The target was a DUF1654 domain-containing protein from Pseudomonas.

Target sequence: MEAHSLDRQSAKTYAALTRRIHAAVHSRLAQAEHQVIIRREPHESQSDWDRLIEEIRDAEVVTITPRPDGSAHLAWYVENEL

Starting antibody Fv, numbered sequentially along each chain: VH: EVQLQQSGPELVKPGASVKMSCKASGYSFVFFRMHWVKQKPGQGLEWIGYIFPLTDSTKYNEKFKGKATLTSDKSSSTAYMELSSLTSEDSAVYYCARTSSGAYWGQGTLVTVSA VL: DIVMTQSPATLSVTPGDRVSLSCRASQSIGHNLHWYRQKSHESPRLLIKYATTRMSGIPSRFSGSGSGSDFTLSINSVEPEDVGVYYCQNTLNGAWTFGSGTKLEIK

Predicted starting complex, target first:
Amino acid sequence: MEAHSLDRQSAKTYAALTRRIHAAVHSRLAQAEHQVIIRREPHESQSDWDRLIEEIRDAEVVTITPRPDGSAHLAWYVENEL
Amino acid sequence: EVQLQQSGPELVKPGASVKMSCKASGYSFVFFRMHWVKQKPGQGLEWIGYIFPLTDSTKYNEKFKGKATLTSDKSSSTAYMELSSLTSEDSAVYYCARTSSGAYWGQGTLVTVSA
Amino acid sequence: DIVMTQSPATLSVTPGDRVSLSCRASQSIGHNLHWYRQKSHESPRLLIKYATTRMSGIPSRFSGSGSGSDFTLSINSVEPEDVGVYYCQNTLNGAWTFGSGTKLEIK
């Protein structure tokens, strides 16, 4: 088993995870409410999930709050034109 | 690893428009603002603005309003900048950059406006 | 609009010298000041974030100080690889403003 092969596999699974989460945050409801709850699916690796959570924690304009059941709440501010 | 790969150099005529790209990889694209910076040959760094792909919101340096238009495509993790009504003053290297706990810059896109 | 003033414009030094680069903001920006170095034909590289925090991989000879409106980047023993243009950057409120730069060169 090559460490390089495992790194490429992890990069592909991480990209798939981020695409799914991008779709969740851009759903009509999430965009209207400026928030969404995200959850790891059974086929997604815990290490990819933990990496994503730490990456979002590093984001300046997004608030992430871990929940006891392992999901996470995301919230963000949008300047209101009203 | 975080990477920002910018589109290749552009040679364009005055009065035209150009659209350049910044493809992001190695991080969750939508959660971070993408900034754009201009640097004329032998000169300093000048901030153009940012786009926040999560909300599609933008902020522009007043100097670049009407000159630059920032967009993004979340499905391809790519940010775009379009420059309109080009003049020789627009000849420069243009960078995309994402910052947070670290700083990541693209390699730059050279735009040359020549009659 | 916040103006960032850097001095000197050019600094010619001998290897081993201790140097200080000045950056002054036209109004208080707290610690929202960052230092970059740009070498010829390269993208800028972040050296110091939030006035004083040295980035991973940056040699300990680099240090930042100051807050509010008066900031300094120090190099306590200049090496030939330190040649380049140094920019300070204000990031207050998400808008970026760069200083005009200090060119560091070896005599």
């Amino acid at each position: 088993m090559e460490a390089h092969s495992l790194d490429r596999q992890s990069a592909k699974t991480y990209a798939a995870l981020t695409r799914r989460i991008h779709a969740a945050v851009h759903s009509r409801l999430a965009q209207a409410e400026h928030q969404v709850i995200i959850r790891r699916e059974p086929h997604e690796s815990q290490s990819d999930w933990d990496r994503l959570i730490e990456e979002i924690r590093d984001a300046e304009v997004v608030t992430i709050t871990p929940r006891p059941d392992g999901s996470a709440h995301l919230a963000w501010y949008v300047e209101n034109e009203l | 690893e975080v990477q920002l790969q910018q589109s290749g150099p552009e040679l364009v005529k005055p009065g035209a428009s150009v659209k350049m790209s910044c493809k992001a990889s190695g991080y969750s694209f939508v959660f971070f603002r993408m900034h754009w910076v201009k640097q004329k040959p032998g000169q300093g760094l000048e901030w153009i603005g940012y786009i926040f792909p999560l909300t599609d919101s933008t902020k522009y340096n007043e100097k670049f309003k009407g000159k630059a238009t920032l967009t993004s495509d979340k499905s391809s993790s790519t940010a775009y900048m379009e420059l309109s009504s080009l003049t020789s003053e627009d000849s420069a290297v243009y960078y995309c950059a994402r910052t947070s706990s670290g700083a990541y810059w693209g390699q730059g896109t050279l735009v040359t406006v020549s009659a | 609009d916040i103006v960032m003033t850097q001095s000197p414009a050019t600094l010619s030094v001998t290897p081993g010298d201790r140097v200080s680069l000045s950056c002054r903001a036209s109004q208080s920006i707290g610690h929202n000041l960052h230092w970059y170095r740009q070498k010829s034909h390269e993208s800028p590289r972040l050296l110091i974030k939030y006035a004083t925090t040295r980035m991973s991989g940056i040699p300990s000879r680099f240090s930042g100080s100051g807050s509010g409106s008066d900031f300094t980047l120090s190099i306590n023993s200049v090496e030939p690889e330190d040649v380049g243009v140094y920019y300070c950057q204000n990031t207050l409120n998400g808008a970026w403003t760069f200083g005009s730069g200090t060119k560091l060169e070896i005599k």

All structures and effects described here came from computational prediction, not measurement, and may not reflect real binding.

The first variant had valine in place of heavy-chain Phe31 and lysine in place of heavy-chain Ser101. Phe31 had rested against target Ile21, Val25, Ile56, Val62 and Leu74, and Ser101 had hydrogen-bonded to target Asp58. Relative to the starting design, predicted affinity was greatly lowered. Lys101 kept a backbone hydrogen bond to Asp58, but Val31 reached only target Ala59. Vacating the hydrophobic patch may have outweighed a new salt bridge between heavy-chain Arg33 and target Glu79.

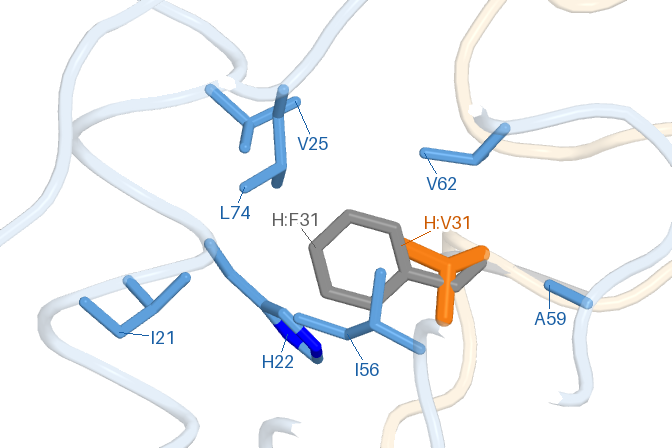
Valine in place of heavy-chain Phe31 near target Ile21, Val25, Ile56 and Ala59, with the old side chain gray, the new one orange and target residues blue. Throughout, dashed lines are the polar contacts of just the one model drawn; the text goes by what most predictions agree on, which may be fewer bonds.

The next variant put leucine in place of heavy-chain Val30, which lay against target His22 and His26, and tyrosine in place of heavy-chain Ser101, the partner of target Asp58. Its affinity was estimated to be far below that of the working design, still the starting sequence. Leu30 kept both histidine contacts, but Tyr101 only grazed Asp58, and heavy-chain Pro53 and Leu54 lost their backbone hydrogen bonds to His26. The added bulk may have shifted the loops.

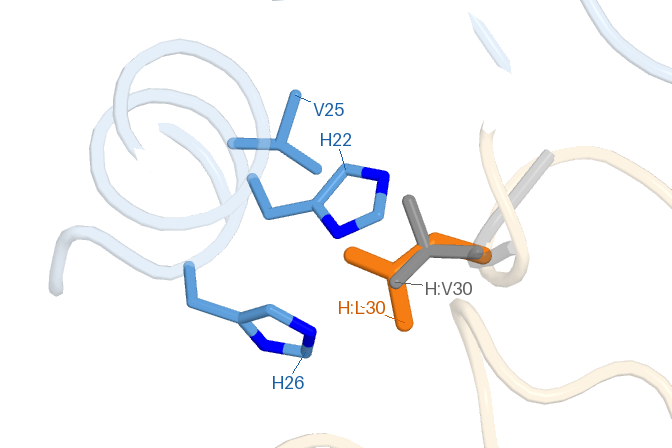
Leucine in place of heavy-chain Val30, beside target His22, Val25 and His26.

Arginine in place of heavy-chain Leu54 was paired with tyrosine in place of heavy-chain Arg98. Leu54, in CDR-H2, had contacted target Val25 and Trp76, with its backbone bonded to target His26 and Gln31; Arg98 had brushed target Asp58. Together the edits severely impaired modelled binding. No reliable complex emerged, although a charged side chain would plausibly be ill suited to leucine's nonpolar surroundings.

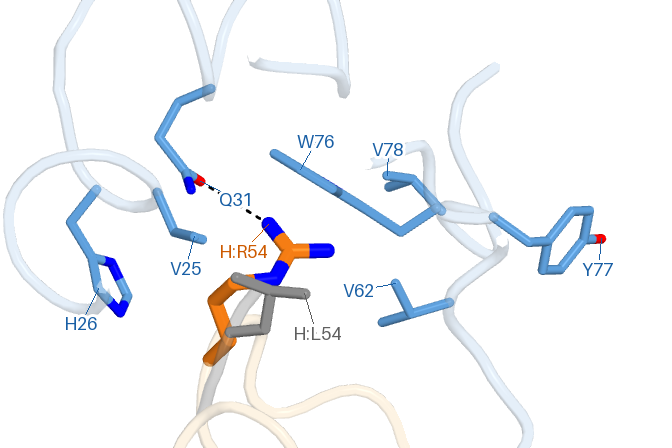
Arginine in place of heavy-chain Leu54, with target Val25, His26, Gln31 and Trp76.

Another variant carried tyrosine in place of heavy-chain Phe32, which lay on target Glu55 and Ala59, and glycine in place of heavy-chain Ser100, which hydrogen-bonded to target Asp58. These edits made the antibody bind better in the prediction, and the variant became the working design. Tyr32 retained the ring's packing and added hydrogen bonds to Asp58 and the Glu55 backbone, while Gly100 made little contact. The tyrosine hydroxyl may have taken over the serine's role, but neither edit was tested alone.

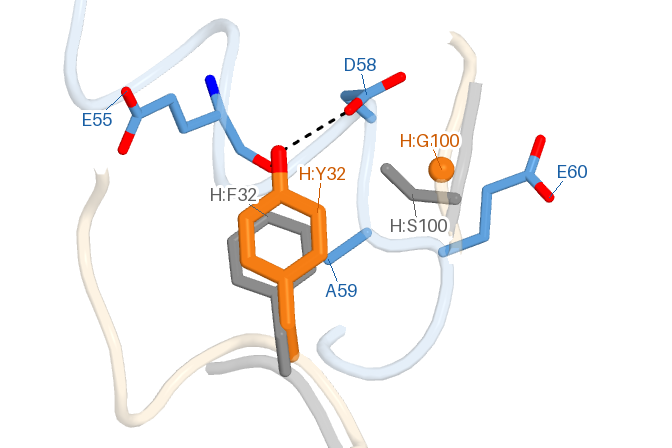
Tyrosine in place of heavy-chain Phe32 and glycine in place of heavy-chain Ser100, near target Glu55, Asp58 and Ala59.

Asparagine was then placed at two heavy-chain positions, in place of Arg33, which rested on target Val61, and of Gly100, which skimmed target Asp58. The pair was predicted to worsen binding substantially. Asn100 bonded to the backbone of target Ala59, but Asn33 scarcely reached Val61. Also lost were a salt bridge from heavy-chain Arg98 to Asp58 and a hydrogen bond from light-chain Tyr50 to target Glu60, suggesting a poorer fit against this acidic stretch.

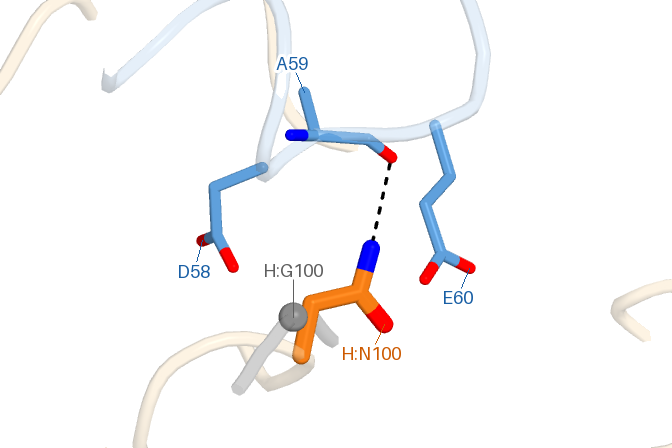
Asparagine in place of heavy-chain Gly100, beside target Asp58, Ala59 and Glu60.

The following variant had tyrosine in place of heavy-chain Leu54, the neighbor of target Val25 and Trp76, and isoleucine in place of heavy-chain Arg98, now salt-bridged to target Asp58. Introducing them sharply lowered predicted binding, and the antibody could not be placed with confidence. Isoleucine cannot form a salt bridge, and tyrosine may have fitted the leucine site poorly, but no contacts were available to confirm either explanation.

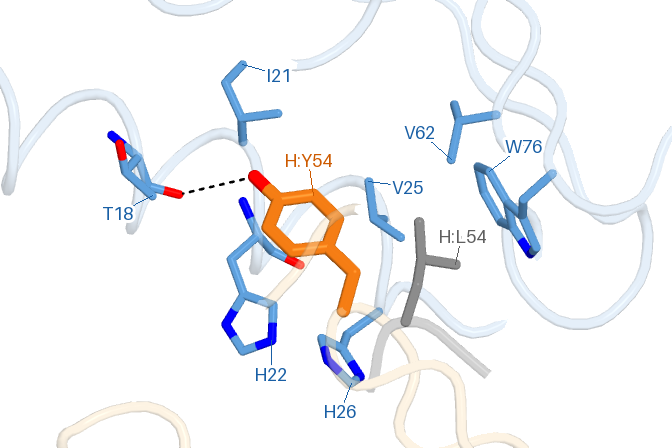
Tyrosine in place of heavy-chain Leu54, with target His22, Val25, His26 and Trp76.

Asparagine in place of heavy-chain Ser28 was combined with tyrosine in place of heavy-chain Ser101. The serines had bonded through both backbone and side chain to target Glu55 and Asp58, respectively. Relative to the working design, computed affinity was much reduced. Asn28 kept only the backbone bond. Tyr101 lay across target Arg57, Asp58 and Glu60 and bonded to the Arg57 backbone, which perhaps did not compensate for losing both bonds to Asp58.

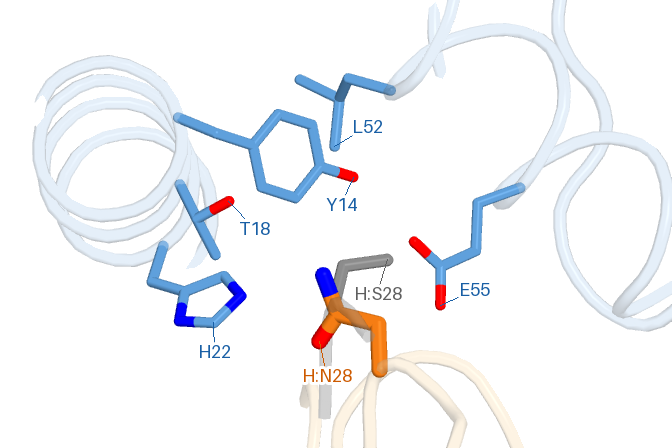
Asparagine in place of heavy-chain Ser28, near target Tyr14, Thr18, His22 and Glu55.

A further variant had tyrosine in place of heavy-chain Thr58, which lightly touched target Glu81, and histidine in place of heavy-chain Ser101, bonded to target Asp58. Its affinity was estimated to be lower than that of the working design. Tyr58 settled against Glu81, while His101 kept the backbone bond to Asp58 and exchanged the side-chain bond for one to target Glu60. These contacts did not readily explain the decline.

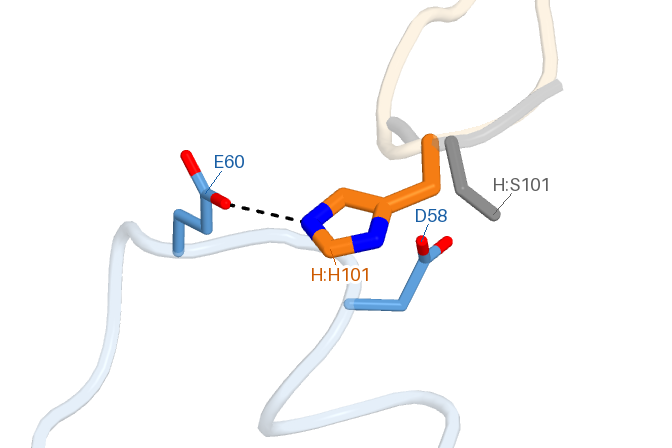
Histidine in place of heavy-chain Ser101, beside target Asp58 and Glu60.

Next came phenylalanine in place of heavy-chain Tyr27, which just reached target Glu55, and arginine in place of heavy-chain Tyr32, which packed and hydrogen-bonded along target Glu55, Asp58 and Ala59. In the model, the edits strongly impaired binding. Phe27 remained peripheral. Arg32 formed a salt bridge with Asp58 but left Glu55, and heavy-chain Gly26 and Ser28 lost hydrogen bonds to target Arg51 and Glu55. Opposite charge apparently could not replace the ring's fit against the helix.

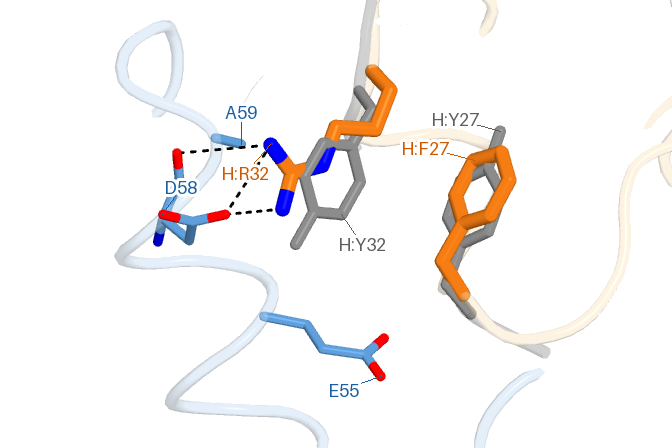
Arginine in place of heavy-chain Tyr32 and phenylalanine in place of heavy-chain Tyr27, with target Glu55, Asp58 and Ala59.

Tyrosine in place of heavy-chain Phe31, which occupied the hydrophobic patch around target Ile21, Val25 and Ile56, was tested with alanine in place of heavy-chain Gly100, close to target Asp58. These additions were predicted to make the antibody bind far worse. The modelled arrangement was too uncertain to interpret, though a hydroxyl in a nonpolar site or a methyl group in a tight loop could each have been costly.

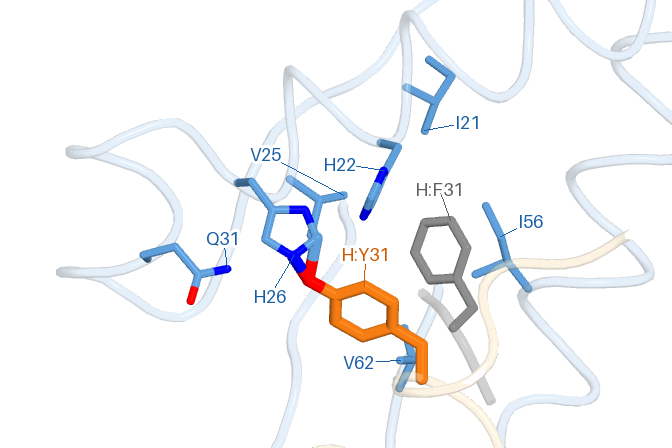
Tyrosine in place of heavy-chain Phe31, with target Ile21, Val25, Ile56 and Val62.

Another variant put aspartate in place of heavy-chain Val30, against target His22 and His26, and serine in place of heavy-chain Ala103, which had no stable target contact. The combination markedly worsened expected binding. Ser103 stayed clear of the target. Asp30 hydrogen-bonded to His22 but left His26, and heavy-chain Phe31 lost target Val25 and Val62. A charge beside the hydrophobic patch may have disturbed its packing.

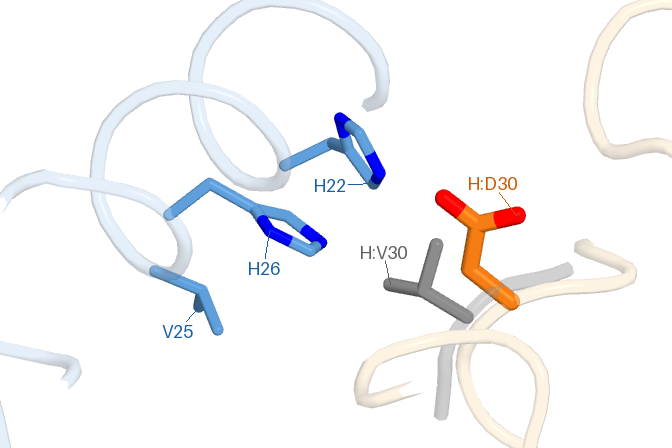
Aspartate in place of heavy-chain Val30, beside target His22, Val25 and His26.

Methionine in place of heavy-chain Phe29, which grazed target His22, was accompanied by glutamate in place of light-chain Tyr50, which hydrogen-bonded to target Glu60. Introducing both lowered predicted binding. Met29 made no lasting contact, and Glu50 brought a negative charge near Glu60. Repulsion probably contributed, as may the withdrawal of heavy-chain Phe31 from target Ile21 and Val62, despite a new salt bridge from heavy-chain Lys59 to target Glu79.

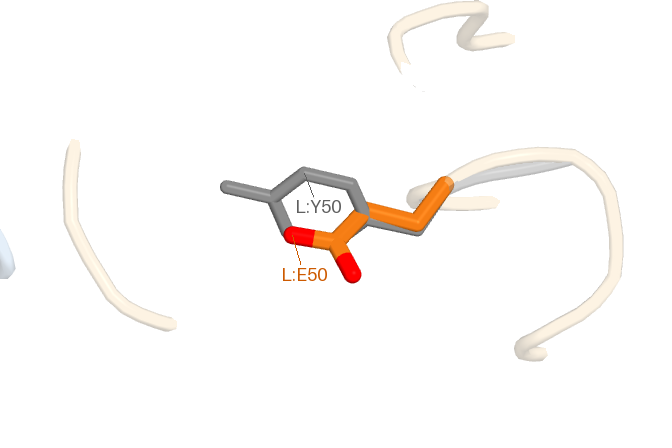
Glutamate in place of light-chain Tyr50, with the old binder laid onto the new pose and no target residue close enough to be drawn.

The next variant had arginine in place of heavy-chain Ser28, bonded to target Glu55, and threonine in place of heavy-chain Gly100, at the edge of target Asp58. Relative to the working design, predicted affinity fell steeply. No dependable binding mode was found; crowding by either larger side chain was possible but could not be established.

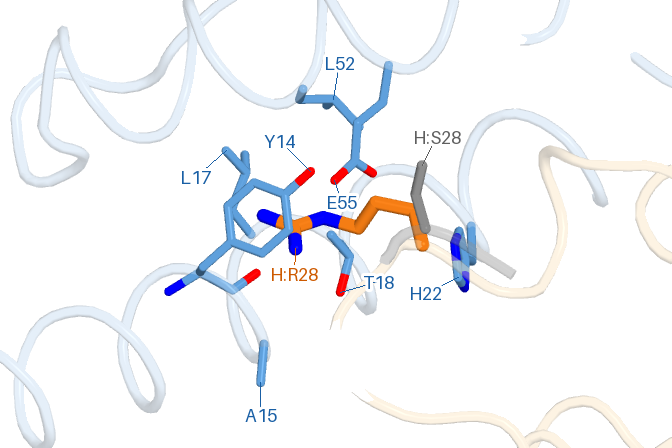
Arginine in place of heavy-chain Ser28, laid onto the earlier design's pose near target Tyr14, Thr18, His22 and Glu55.

Asparagine in place of heavy-chain Ser28 was then paired with lysine in place of heavy-chain Ser101, replacing the serines bonded to target Glu55 and Asp58. Affinity was estimated to be higher than that of the working design, which this variant replaced. Asn28 kept the backbone bond to Glu55 and added a hydrogen bond to target His22. Lys101 bonded backbone to backbone with Asp58 and lay along it and target Glu60. Heavy-chain Phe31 shifted toward His22, away from target Ile21 and Val62. Since Asn28 had fared badly alongside Tyr101, a flexible, positive side chain probably suited this acidic surface better than a ring did.

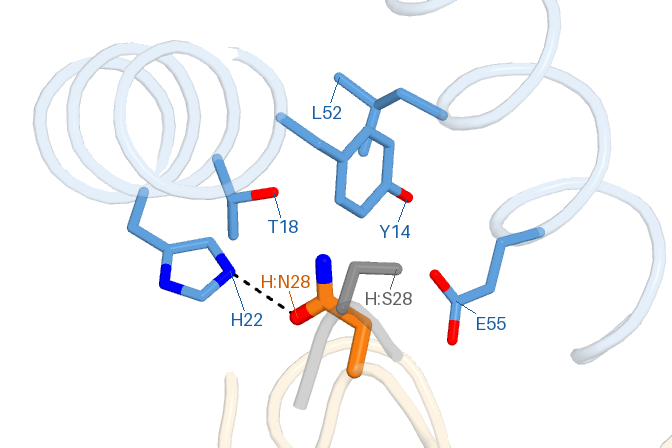
Asparagine in place of heavy-chain Ser28, with target Tyr14, Thr18, His22 and Glu55.

Tyrosine in place of heavy-chain Val30 came with valine in place of heavy-chain Phe31. Val30 had contacted target His22 and His26, and Phe31 target His22, Val25 and Ile56. The edits improved modelled binding and were carried into the working design. Tyr30 lay against target Thr18 and His22, and Val31 against target Glu55 and Ile56. Heavy-chain Asn28 exchanged its His22 bond for bonds to target Tyr14 and Thr18, while heavy-chain Tyr32 lost its bond to the Glu55 backbone. Val31 had accompanied a large predicted loss earlier; here the neighboring ring and the repositioned CDR-H1 may have compensated for its small size.

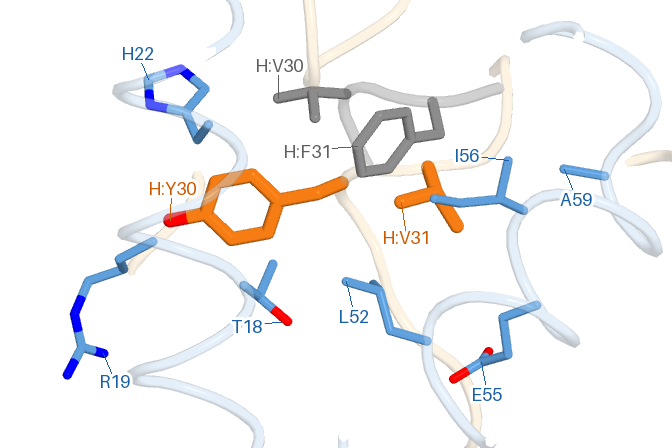
Valine in place of heavy-chain Phe31 and tyrosine in place of heavy-chain Val30, near target Thr18, His22, Glu55 and Ile56.

Another variant had tryptophan in place of heavy-chain Tyr30, which rested on target Thr18 and His22, and serine in place of heavy-chain Gly100, which lightly touched target Asp58, Ala59 and Glu60. The changes made the antibody bind much worse in the prediction. Trp30 additionally reached target Ile21 and Leu52, and Ser100 hydrogen-bonded to Asp58. However, heavy-chain Asn28 lost its bond to Thr18, heavy-chain Val31 left target Glu55, and heavy-chain Leu54 left His22. The larger residues may have displaced their neighbors, though the contacts only partly explained the drop.

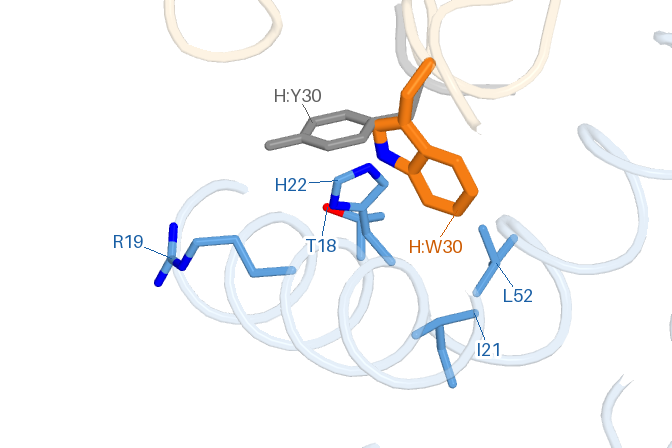
Tryptophan in place of heavy-chain Tyr30, with target Thr18, Ile21, His22 and Leu52.

The best design overall carried heavy-chain Asn28, Tyr30, Val31, Tyr32, Gly100 and Lys101, with the light chain unchanged. Its interface was modelled confidently, and it was predicted to bind far better than the starting design.

Final sequence: VH: EVQLQQSGPELVKPGASVKMSCKASGYNFYVYRMHWVKQKPGQGLEWIGYIFPLTDSTKYNEKFKGKATLTSDKSSSTAYMELSSLTSEDSAVYYCARTGKGAYWGQGTLVTVSA VL: DIVMTQSPATLSVTPGDRVSLSCRASQSIGHNLHWYRQKSHESPRLLIKYATTRMSGIPSRFSGSGSGSDFTLSINSVEPEDVGVYYCQNTLNGAWTFGSGTKLEIK

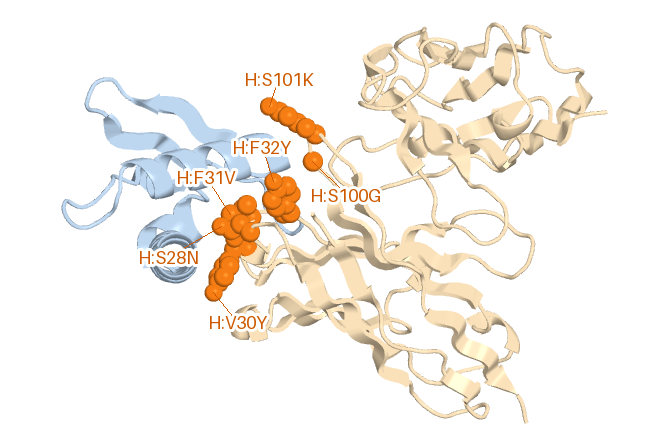
The whole final complex, with the target pale blue, the binder pale orange and side chains that differ from the start as orange spheres.

The predictions favored a heavy-chain CDR-H1 that spanned two target helices. Asn28 supplied hydrogen bonds to target Tyr14, Thr18 and Glu55, and Tyr32 offered a ring and hydroxyl to target Glu55, Asp58 and Ala59. Heavy-chain positions 30 and 31 did best with one aromatic and one small nonpolar residue, finally tyrosine against target Thr18 and His22 and valine against target Ile56. In CDR-H2, Phe52, Leu54 and Thr55 covered target Val61, Val62, Val25 and Trp76, while Asp56 bonded to target His26. The acidic target residues Asp58, Glu60 and Glu79 were best met by positive or hydrogen-bonding partners: heavy-chain Arg98, Lys101 and Lys59, and light-chain Lys49 and Tyr50.

The predictions disfavored variants that brought an acid near target Glu60, replaced heavy-chain Leu54, Arg98 or Arg33, enlarged heavy-chain Gly100, or put a ring at heavy-chain position 101. Because edits always came in pairs, these preferences were inferences, and they favored combinations that fitted together over simply adding contacts.